Our target today is a DUF262 domain-containing protein from Gammaproteobacteria, possibly just one domain of it, and the binder is a minibinder built from three helices.

Target sequence: MSEAISSYSVRGLLTDTTRYLIPMYQRNYAWGEGEIKQLIQDVRDMLDKQQKQHNSDNKSHYYIGTLIVFKRSDGSFEVIDGQQRFTTLTLMAICLRRLMNYPSHCLDMSWYDKPNLDFESRKKSSDTFEKLSQGLAPEKLDKSEYNCDVITGFVLIEKELLLLGNQLTDFCDYLFNYVQIARVPVPDKTDLNH

Starting binder sequence: MTSRERFRSFVELRDELEASGDKPRDYREFNRNRNRIFNEAFERLVEIESEASSGSLSPEDVLRKRVDLAEDTLRKLDREYDRADRELRR

Predicted complex (target, then binder):
């Protein structure tokens, strides 16, 4: 049960009622322009391929990565691996939820409210995600009180998403409904000896 | 050492190597092998889901296959981790 591999759409992952915890031992958010552009371009490439090859066919699913997790006694999933991608996807959802307030973008983010991602003993990170989720402009976040790497990543994400122009609506739909993430739980055993 | 502790140690090694600014050939091979293991796992998961949808498997059999696949995937990752640790720390 808790030891089974599962697959989720990005929307399914981000709306999971289970909480995901970035444990204290994980490094800080480290993705920059290169990684963010590559993630967006990978999704764009698959979307473009689908649109050119299918007139009215169902869109196919696209595997983008894996989370390795451990279920803690409080029921939350500790993220052992995949935190950079998960954090980036969360920031993208926050950004697109905020952009939905501009009707010209024609975005359906009504399904997304707030992150299901928590940070263990990292107040700056927790506060940054809280304020961005509330709609606070990133330039109003004092870098001495907030996580500057998360802020930089968010600004880069917004820039790249806005550059999609008239493809933004289709990109959003594809990203959240057809892009897939696998979750591999590590069992609570004292010795894996295999 | 628990499986949790082992995979935590692996993540720390990977982060150390990325932070070095030098990404030797063996680090790139490790990333390719890890990605291959994950892609294979996802492909098999799609197959299991297809069998479930067609009614070929009971819900119990589907769950068992998903548990076995997770275990298989972790074993492959663990072996690749040991290989990479020996090669990269030497």
């Amino acid at each position: 049960m808790s030891e089974a591999i599962s697959s989720y759409s990005v929307r399914g992952l981000l709306t999971d009622t289970t909480r995901y915890l970035i444990p204290m031992y994980q490094r800080n958010y480290a993705w920059g322009e290169g990684e963010i552009k590559q993630l967006i371009q990978d999704v764009r490439d698959m979307l473009d391929k689908q649109q050119k090859q299918h007139n009215s066919d169902n869109k196919s699913h696209y595997y983008i990565g894996t989370l390795i997790v451990f279920k803690r006694s409080d029921g939350s999933f500790e993220v052992i691996d995949g935190q950079q991608r998960f954090t980036t996807l969360t920031l993208m959802a926050i950004c697109l939820r905020r952009l939905m307030n501009y009707p010209s973008h024609c975005l359906d983010m009504s399904w997304y409210d707030k992150p299901n991602l928590d940070f263990e003993s990292r107040k700056k990170s927790s506060d940054t995600f809280e304020k961005l989720s509330q709609g606070l402009a990133p330039e109003k976040l004092d870098k001495s009180e907030y996580n500057c790497d998360v802020i930089t990543g968010f600004v880069l994400i917004e820039k790249e998403l806005l550059l999609l122009g008239n493809q933004l609506t289709d990109f959003c739909d594809y990203l959240f409904n057809y892009v897939q993430i696998a979750r591999v739980p590590v069992p609570d055993k004292t010795d894996l000896n295999h | 050492m628990t499986s949790r502790e082992r995979f935590r140690s692996f993540v720390e090694l990977r982060d150390e190597l990325e932070a070095s600014g030098d990404k030797p050939r063996d680090y790139r091979e490790f990333n390719r092998n890890r990605n291959r293991i994950f892609n294979e796992a996802f492909e098999r998961l799609v197959e299991i889901e297809s069998e479930a949808s067609s009614g070929s498997l009971s819900p119990e059999d589907v769950l068992r296959k998903r548990v076995d696949l997770a275990e298989d995937t972790l074993r492959k990752l663990d072996r690749e981790y040991d290989r990479a640790d020996r090669e990269l720390r030497r």

Everything here is computed: the complexes are models, and the binding outcomes are predictions drawn from those models, not measurements.

The first trial pairs two mutations on the binder's second helix, p.Arg34Tyr + p.Leu45Phe. In the starting design, Arg34 only grazes the target's Asp81, while Leu45 sits against the target's Ile5, Ser6 and Ser7. So let's talk about p.Arg34Tyr + p.Leu45Phe. It hurts predicted binding to the target, and by a wide margin, so the starting design remains the incumbent. In the model, Tyr34 hydrogen-bonds to Asp81 and Phe45 still covers Ile5, Ser6 and Ser7, but the binder's Asn39 lets go of the target's Tyr63. One possible reason is that tyrosine lacks the positive charge arginine can offer Asp81. The two mutations came together, so neither can be blamed alone.

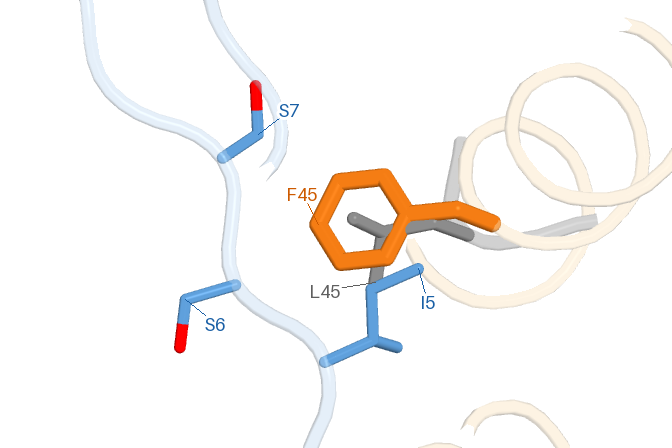
Close-up of p.Leu45Phe, with the old side chain in gray, the new one in orange, and the target's Ile5, Ser6 and Ser7 in blue. In every panel, a dashed line is a polar contact in that particular model; the text goes by what most predictions agree on, which may be fewer bonds.

The next trial moves to the third helix with p.Leu63Glu + p.Arg66Lys. Leu63 rests on the target's Met1. Arg66 lies against Ala4, and its backbone hydrogen-bonds with the backbone of Ile5. Versus the incumbent, the p.Leu63Glu + p.Arg66Lys variant is probably an equally good binder, and the incumbent stays. Glu63 now just brushes Ala4, and Lys66 keeps both the Ala4 contact and the backbone bond. Elsewhere, the binder's Glu71 picks up a hydrogen bond to the target's Ser2, while its Ser3 loses Leu192. Lysine keeps arginine's positive charge, which may be why the swap at 66 is tolerated here.

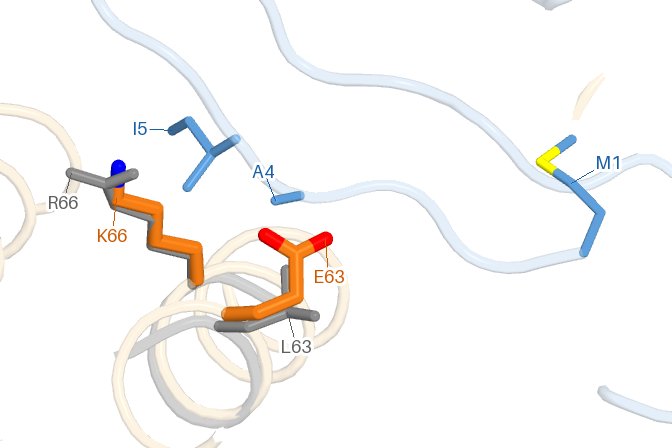
Close-up of p.Arg66Lys and p.Leu63Glu beside the target's Met1, Ala4 and Ile5.

Now p.Leu45Met + p.Arg66Trp. These are positions we've met: Leu45 against Ile5, Ser6 and Ser7, and Arg66 against Ala4 with its backbone bond to Ile5. My guess is that p.Leu45Met + p.Arg66Trp weakens binding, and the predicted drop is large. The incumbent is unchanged. The model can't place this variant with confidence, so there are no new contacts to read. Tryptophan is bulky and uncharged where arginine was long and positive, and that may contribute, but the methionine came along too and the blame can't be divided.

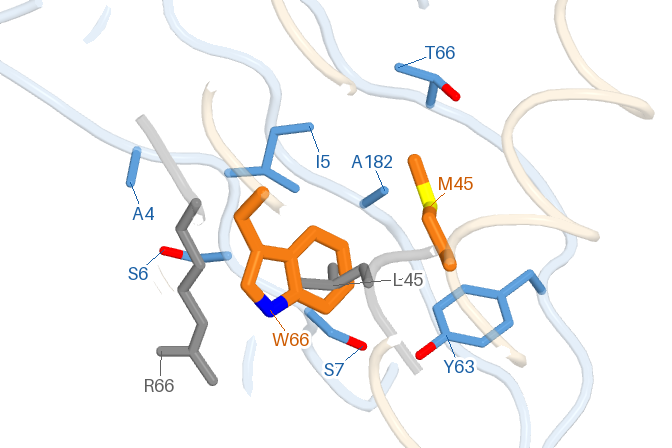
Close-up of p.Arg66Trp and p.Leu45Met, with the target's Ala4, Ile5, Ser6, Ser7, Tyr63, Thr66 and Ala182 drawn.

The following trial is p.Phe42Leu + p.Arg75Gln. Phe42, on the second helix, lies against the target's Tyr63 and Gln180. Arg75, on the third, has no lasting contact with the target. The entry for p.Phe42Leu + p.Arg75Gln reads, effect: predicted to be unfavorable for binding, strongly so. The incumbent holds. Leu42 still meets Tyr63 but gives up Gln180, and the neighboring Asn39 loses Tyr63 as well. Gln75 merely skims Asn193. Leucine is smaller than phenylalanine and has no ring to set beside Tyr63, which is a plausible part of the story.

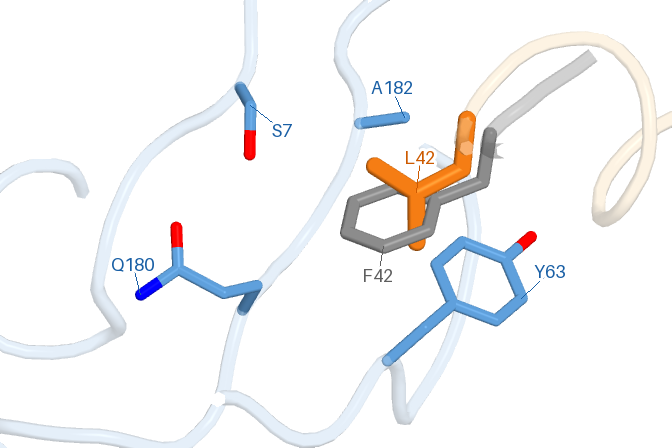
Close-up of p.Phe42Leu near the target's Ser7, Tyr63, Gln180 and Ala182.

Next comes p.Glu12Thr + p.Leu63Tyr. Glu12, on the first helix, makes no lasting contact with the target, and Leu63 rests on Met1. Predicted affinity of the binder for the target following p.Glu12Thr + p.Leu63Tyr, with the incumbent as reference, is maintained. Nothing is carried forward. Thr12 is as idle as the glutamate was, and the binder's new Tyr63 settles on the target's Ala4 instead of Met1. Position 63 has now seen an acid and an aromatic ring, each with a partner mutation and neither with a predicted change, so this spot looks undemanding.

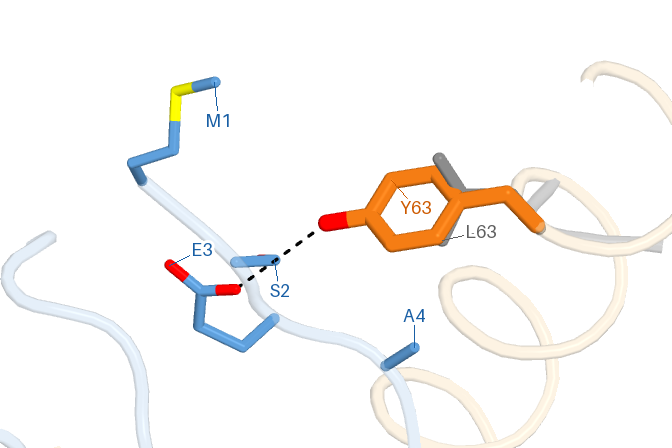
Close-up of p.Leu63Tyr with the target's Met1, Ser2, Glu3 and Ala4.

Here's p.Phe42Leu + p.Leu74Lys. Phe42 again covers the target's Tyr63 and Gln180, and Leu74, on the third helix, nestles against Val184 and Val186. The modelled interaction made by the p.Phe42Leu + p.Leu74Lys variant loses a great deal of strength against the incumbent, which stays put. There's no trustworthy placement for this variant, so its contacts can't be described. A charged lysine in place of a greasy leucine beside two valines is a likely handicap. But p.Phe42Leu is present too, and neither mutation has been tested alone.

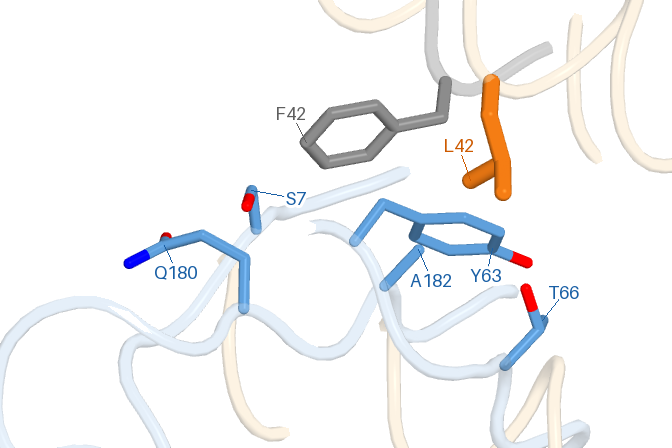
Close-up of p.Phe42Leu, the variant laid onto the earlier design's pose, with the target's Ser7, Tyr63, Thr66, Gln180 and Ala182.

Staying on the third helix, we have p.Ala70Ser + p.Leu77Pro. Ala70 sits on the target's Ile5, and Leu77 has only a glancing contact with Ile68. Let's talk about p.Ala70Ser + p.Leu77Pro. It hurts predicted binding to the target badly, and the incumbent remains. Ser70 stays on Ile5, and its side chain even hydrogen-bonds to that residue's backbone. Pro77 has no lasting contact. Meanwhile Arg66 loses its backbone bond to Ile5 and Val67 loses Ala4, while at the other end of the binder Thr2 reaches Asp188 and Ser3 reaches Pro187. Proline disrupts helices, so it's a reasonable suspect, though serine can't be cleared.

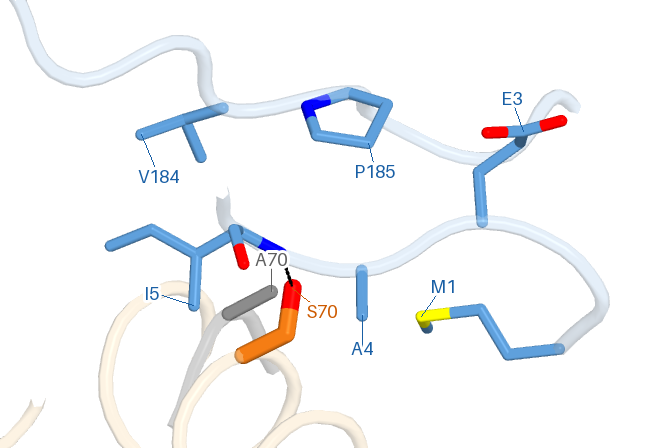
Close-up of p.Ala70Ser with the target's Met1, Glu3, Ala4, Ile5, Val184 and Pro185.

The next pair is p.Phe42Lys + p.Leu69Phe. Phe42 has its usual partners, Tyr63 and Gln180, and Leu69, on the third helix, touches Ile5. Versus the incumbent, the p.Phe42Lys + p.Leu69Phe variant is probably the weaker binder, by a large margin. We keep the incumbent. Again the model gives no placement it trusts, so there are no contacts to interpret. Lysine swaps an aromatic ring for a charged chain next to Tyr63, which may be costly, but the bulkier Phe69 could share the blame.

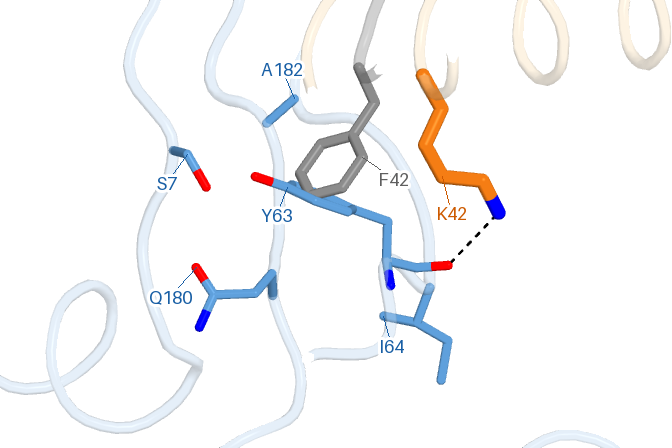
Close-up of p.Phe42Lys with the target's Ser7, Tyr63, Ile64, Gln180 and Ala182.

Now p.Arg8Ile + p.Phe42Tyr. Arg8, on the first helix, lies on the target's Tyr25, and Phe42 is where we left it, on Tyr63 and Gln180. My guess is that p.Arg8Ile + p.Phe42Tyr strengthens binding. The prediction is a clear improvement, so both mutations are carried forward and this variant becomes the incumbent. Ile8 still sits on Tyr25, and Tyr42 still covers Tyr63 and Gln180. With the partners unchanged, the contacts don't explain the gain. What we can say is that Tyr42 keeps the aromatic ring that leucine and lysine lacked.

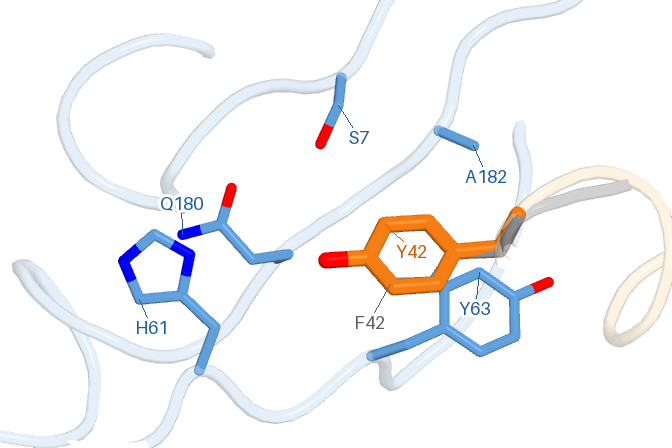
Close-up of p.Phe42Tyr with the target's Ser7, His61, Tyr63, Gln180 and Ala182.

On that background we try p.Phe38Tyr + p.Asn39Ala, side by side on the second helix. Phe38 lies over the target's Thr66 and Ile68, and Asn39 lightly touches Tyr63. The entry for p.Phe38Tyr + p.Asn39Ala reads, effect: predicted neutral for binding. The incumbent stands. Tyr38 keeps Thr66 and Ile68 and adds a hydrogen bond to Asp81, while Ala39 touches Tyr63 as lightly as asparagine did. The extra hydrogen bond brings no predicted benefit, and the contacts don't tell us why.

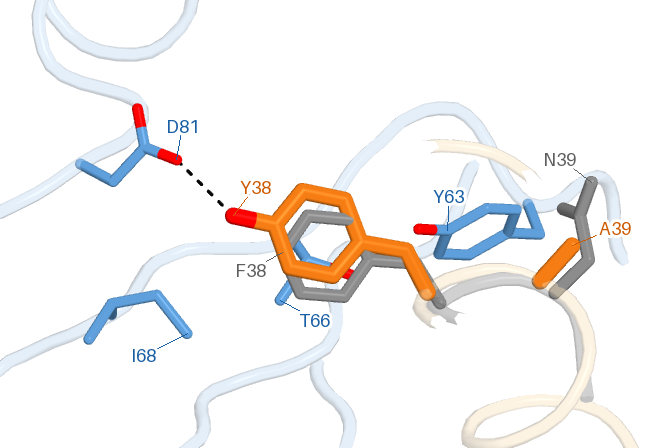
Close-up of p.Phe38Tyr and p.Asn39Ala with the target's Tyr63, Thr66, Ile68 and Asp81.

Then p.Phe38Met + p.Arg66Ala. Phe38 covers Thr66 and Ile68. In this incumbent, Arg66 does more than before: alongside Ala4 and the backbone bond to Ile5, its side chain hydrogen-bonds to Ile5's backbone and to Ser6. Predicted affinity of the binder for the target following p.Phe38Met + p.Arg66Ala, with the incumbent as reference, decreases sharply. The incumbent stays. Met38 shifts to Thr66 and Val184, the binder's Phe7 gains Ile68, and Ala66 has only slight contact with Ala4 and Ile5. Alanine's short side chain can't make arginine's hydrogen bonds, which probably matters, though Met38 is there as well.

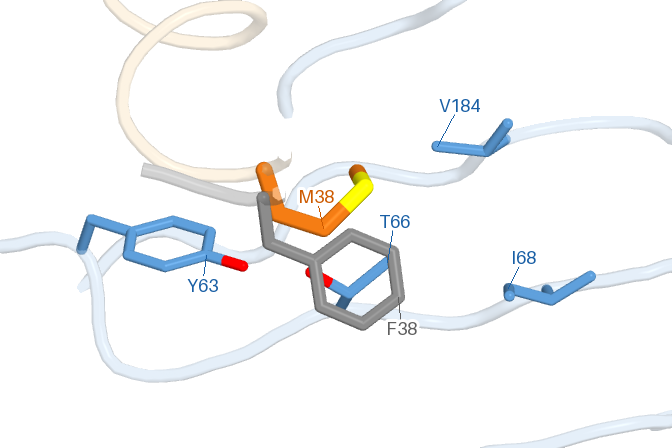
Close-up of p.Phe38Met with the target's Tyr63, Thr66, Ile68 and Val184.

Next, p.Ser3Ala + p.Phe38Leu. Ser3, near the start of the first helix, touches the target's Leu192 and hydrogen-bonds to the backbone of Lys189 through both its own backbone and its side chain. Phe38 covers Thr66 and Ile68. The modelled interaction made by the p.Ser3Ala + p.Phe38Leu variant gains strength over the incumbent. Both mutations are carried forward, and we have a new incumbent. Ala3 keeps the backbone bond and Leu192, and adds Pro187. Leu38 holds Thr66 but drops Ile68. A side-chain hydrogen bond and a hydrophobic contact disappear, yet the prediction improves, so the contacts alone don't account for it.

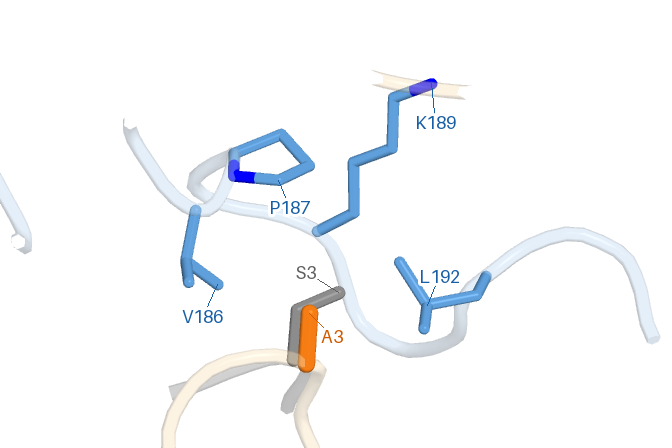
Close-up of p.Ser3Ala with the target's Val186, Pro187, Lys189 and Leu192.

Let's talk about p.Asp15Ser + p.Tyr42Met. Asp15, on the first helix, forms a salt bridge with the target's Arg27, and Tyr42 covers the target's Tyr63 and Gln180. This pair hurts predicted binding to the target, plainly though not drastically, and the incumbent remains. Ser15 barely reaches Arg27, and the binder's own Arg14 now sits near that like-charged residue. Met42 lies on Tyr63, Gly65 and Thr66 but leaves Gln180. Serine has no charge with which to hold Arg27, a likely loss. Met42 also removes the ring, so the cost can't be split.

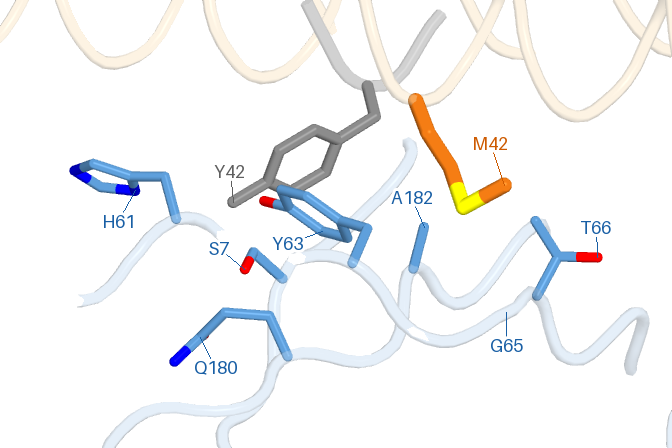
Close-up of p.Tyr42Met with the target's Ser7, His61, Tyr63, Gly65, Thr66, Gln180 and Ala182.

Back on the first helix, p.Phe7Ile + p.Ala19Glu. Phe7 rests on the target's Val186 and Leu192, and Ala19 has no lasting contact. Versus the incumbent, the p.Phe7Ile + p.Ala19Glu variant is probably an equally good binder, and nothing is carried forward. Ile7 keeps Val186 and Leu192 and also meets Ile68 and Ile80, while Glu19 only brushes Arg27. Isoleucine is still hydrophobic, which probably suits these greasy neighbors.

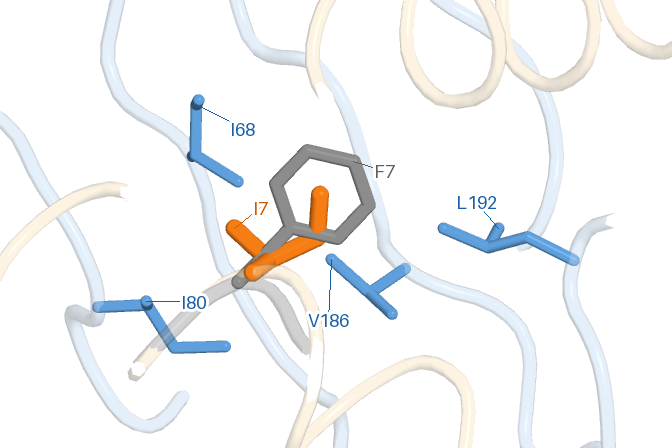
Close-up of p.Phe7Ile with the target's Ile68, Ile80, Val186 and Leu192.

Now p.Leu38Ile + p.Asp78Glu. Leu38 sits on Thr66, and Asp78, late in the third helix, lies against Leu192. My guess is that p.Leu38Ile + p.Asp78Glu weakens binding, a plain drop in the predictions. The incumbent holds. Ile38 touches both Tyr63 and Thr66. Glu78 leaves Leu192, hydrogen-bonds to Asn193 and comes close to the target's Asp191. Two negative charges near each other should repel, which could explain some of the loss, but Ile38 isn't ruled out.

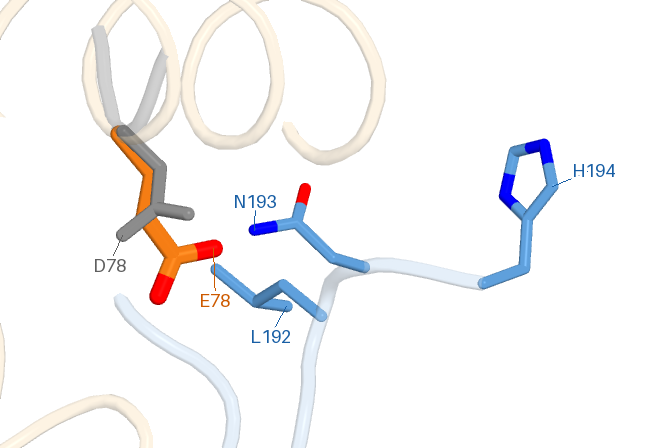
Close-up of p.Asp78Glu with the target's Leu192, Asn193 and His194.

Next is p.Val67Phe + p.Leu69Met on the third helix. Val67 sits on Ser2 and Ala4, and Leu69 on Ile5. The entry for p.Val67Phe + p.Leu69Met reads, effect: predicted unfavorable for binding, a plain loss. The incumbent stays. Phe67 keeps Ser2 and Ala4 and adds Glu3, and Met69 stays on Ile5. On paper nothing is lost, so the contacts don't explain the decline.

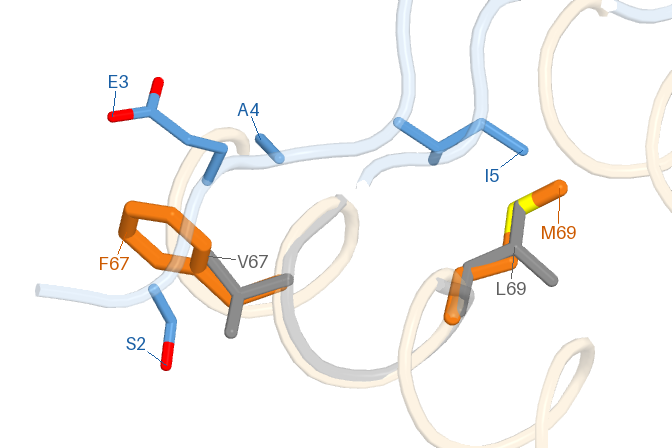
Close-up of p.Val67Phe and p.Leu69Met with the target's Ser2, Glu3, Ala4 and Ile5.

And then p.Ala70Phe + p.Leu74Val. Ala70 sits on Ile5, and Leu74 on Val184 and Val186. Predicted affinity of the binder for the target following p.Ala70Phe + p.Leu74Val, with the incumbent as reference, decreases, and the drop is large. The incumbent is kept. Phe70 swings away from Ile5 to Val184, Val186, Pro187 and Leu192, and Val74 moves to Leu192. Arg66 loses its backbone bond to Ile5, and Val67 loses Ala4. Phenylalanine is much larger than alanine, so it may be pushing the helix out of place.

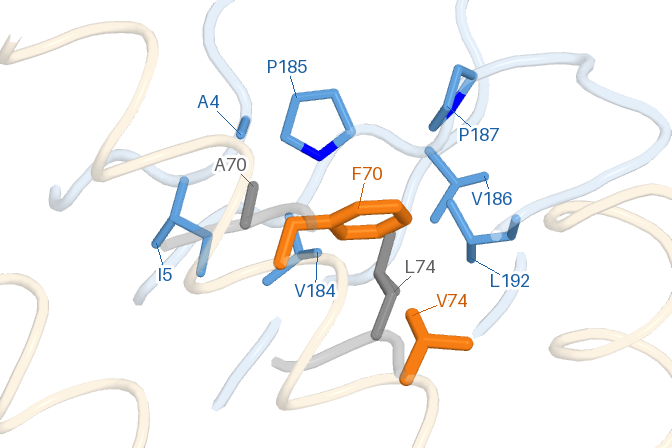
Close-up of p.Ala70Phe and p.Leu74Val with the target's Ala4, Ile5, Val184, Pro185, Val186, Pro187 and Leu192.

That leaves the incumbent with p.Ser3Ala + p.Arg8Ile + p.Phe38Leu + p.Phe42Tyr as the overall best, predicted to bind far better than the starting design.

Final binder sequence: MTARERFISFVELRDELEASGDKPRDYREFNRNRNRILNEAYERLVEIESEASSGSLSPEDVLRKRVDLAEDTLRKLDREYDRADRELRR

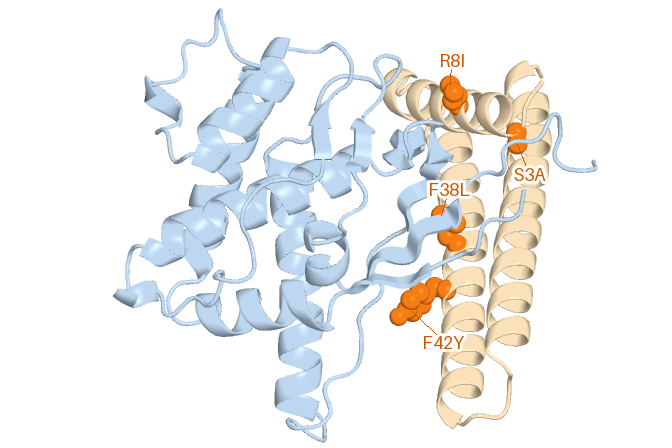
The whole final complex, with the target in pale blue, the binder in pale orange, and the side chains that differ from the start as orange spheres.

So what does this target want from a binder? The predictions favor an aromatic residue at 42, against the target's Tyr63 and Gln180. Phenylalanine and tyrosine both serve, while every set containing leucine, lysine or methionine there falls behind. On the third helix, they favor a small alanine at 70, leucine at 74 facing Val184 and Val186, and a long, positive residue at 66, where arginine works and lysine appears tolerated. Leucine at 45, valine at 67 and leucine at 69 are also best left alone, though each was only ever changed alongside something else.

On the first helix, keep the acid at 15 for Arg27, and a hydrophobic residue at 7, where phenylalanine and isoleucine look equivalent. Alanine at 3, isoleucine at 8 and leucine at 38 belong to the best design, but their separate contributions are unknown. Position 63 is forgiving. What to avoid, as far as these paired trials can show, is charge at 42 or 74, bulk at 70, proline at 77, and a longer acid at 78, close to the target's Asp191.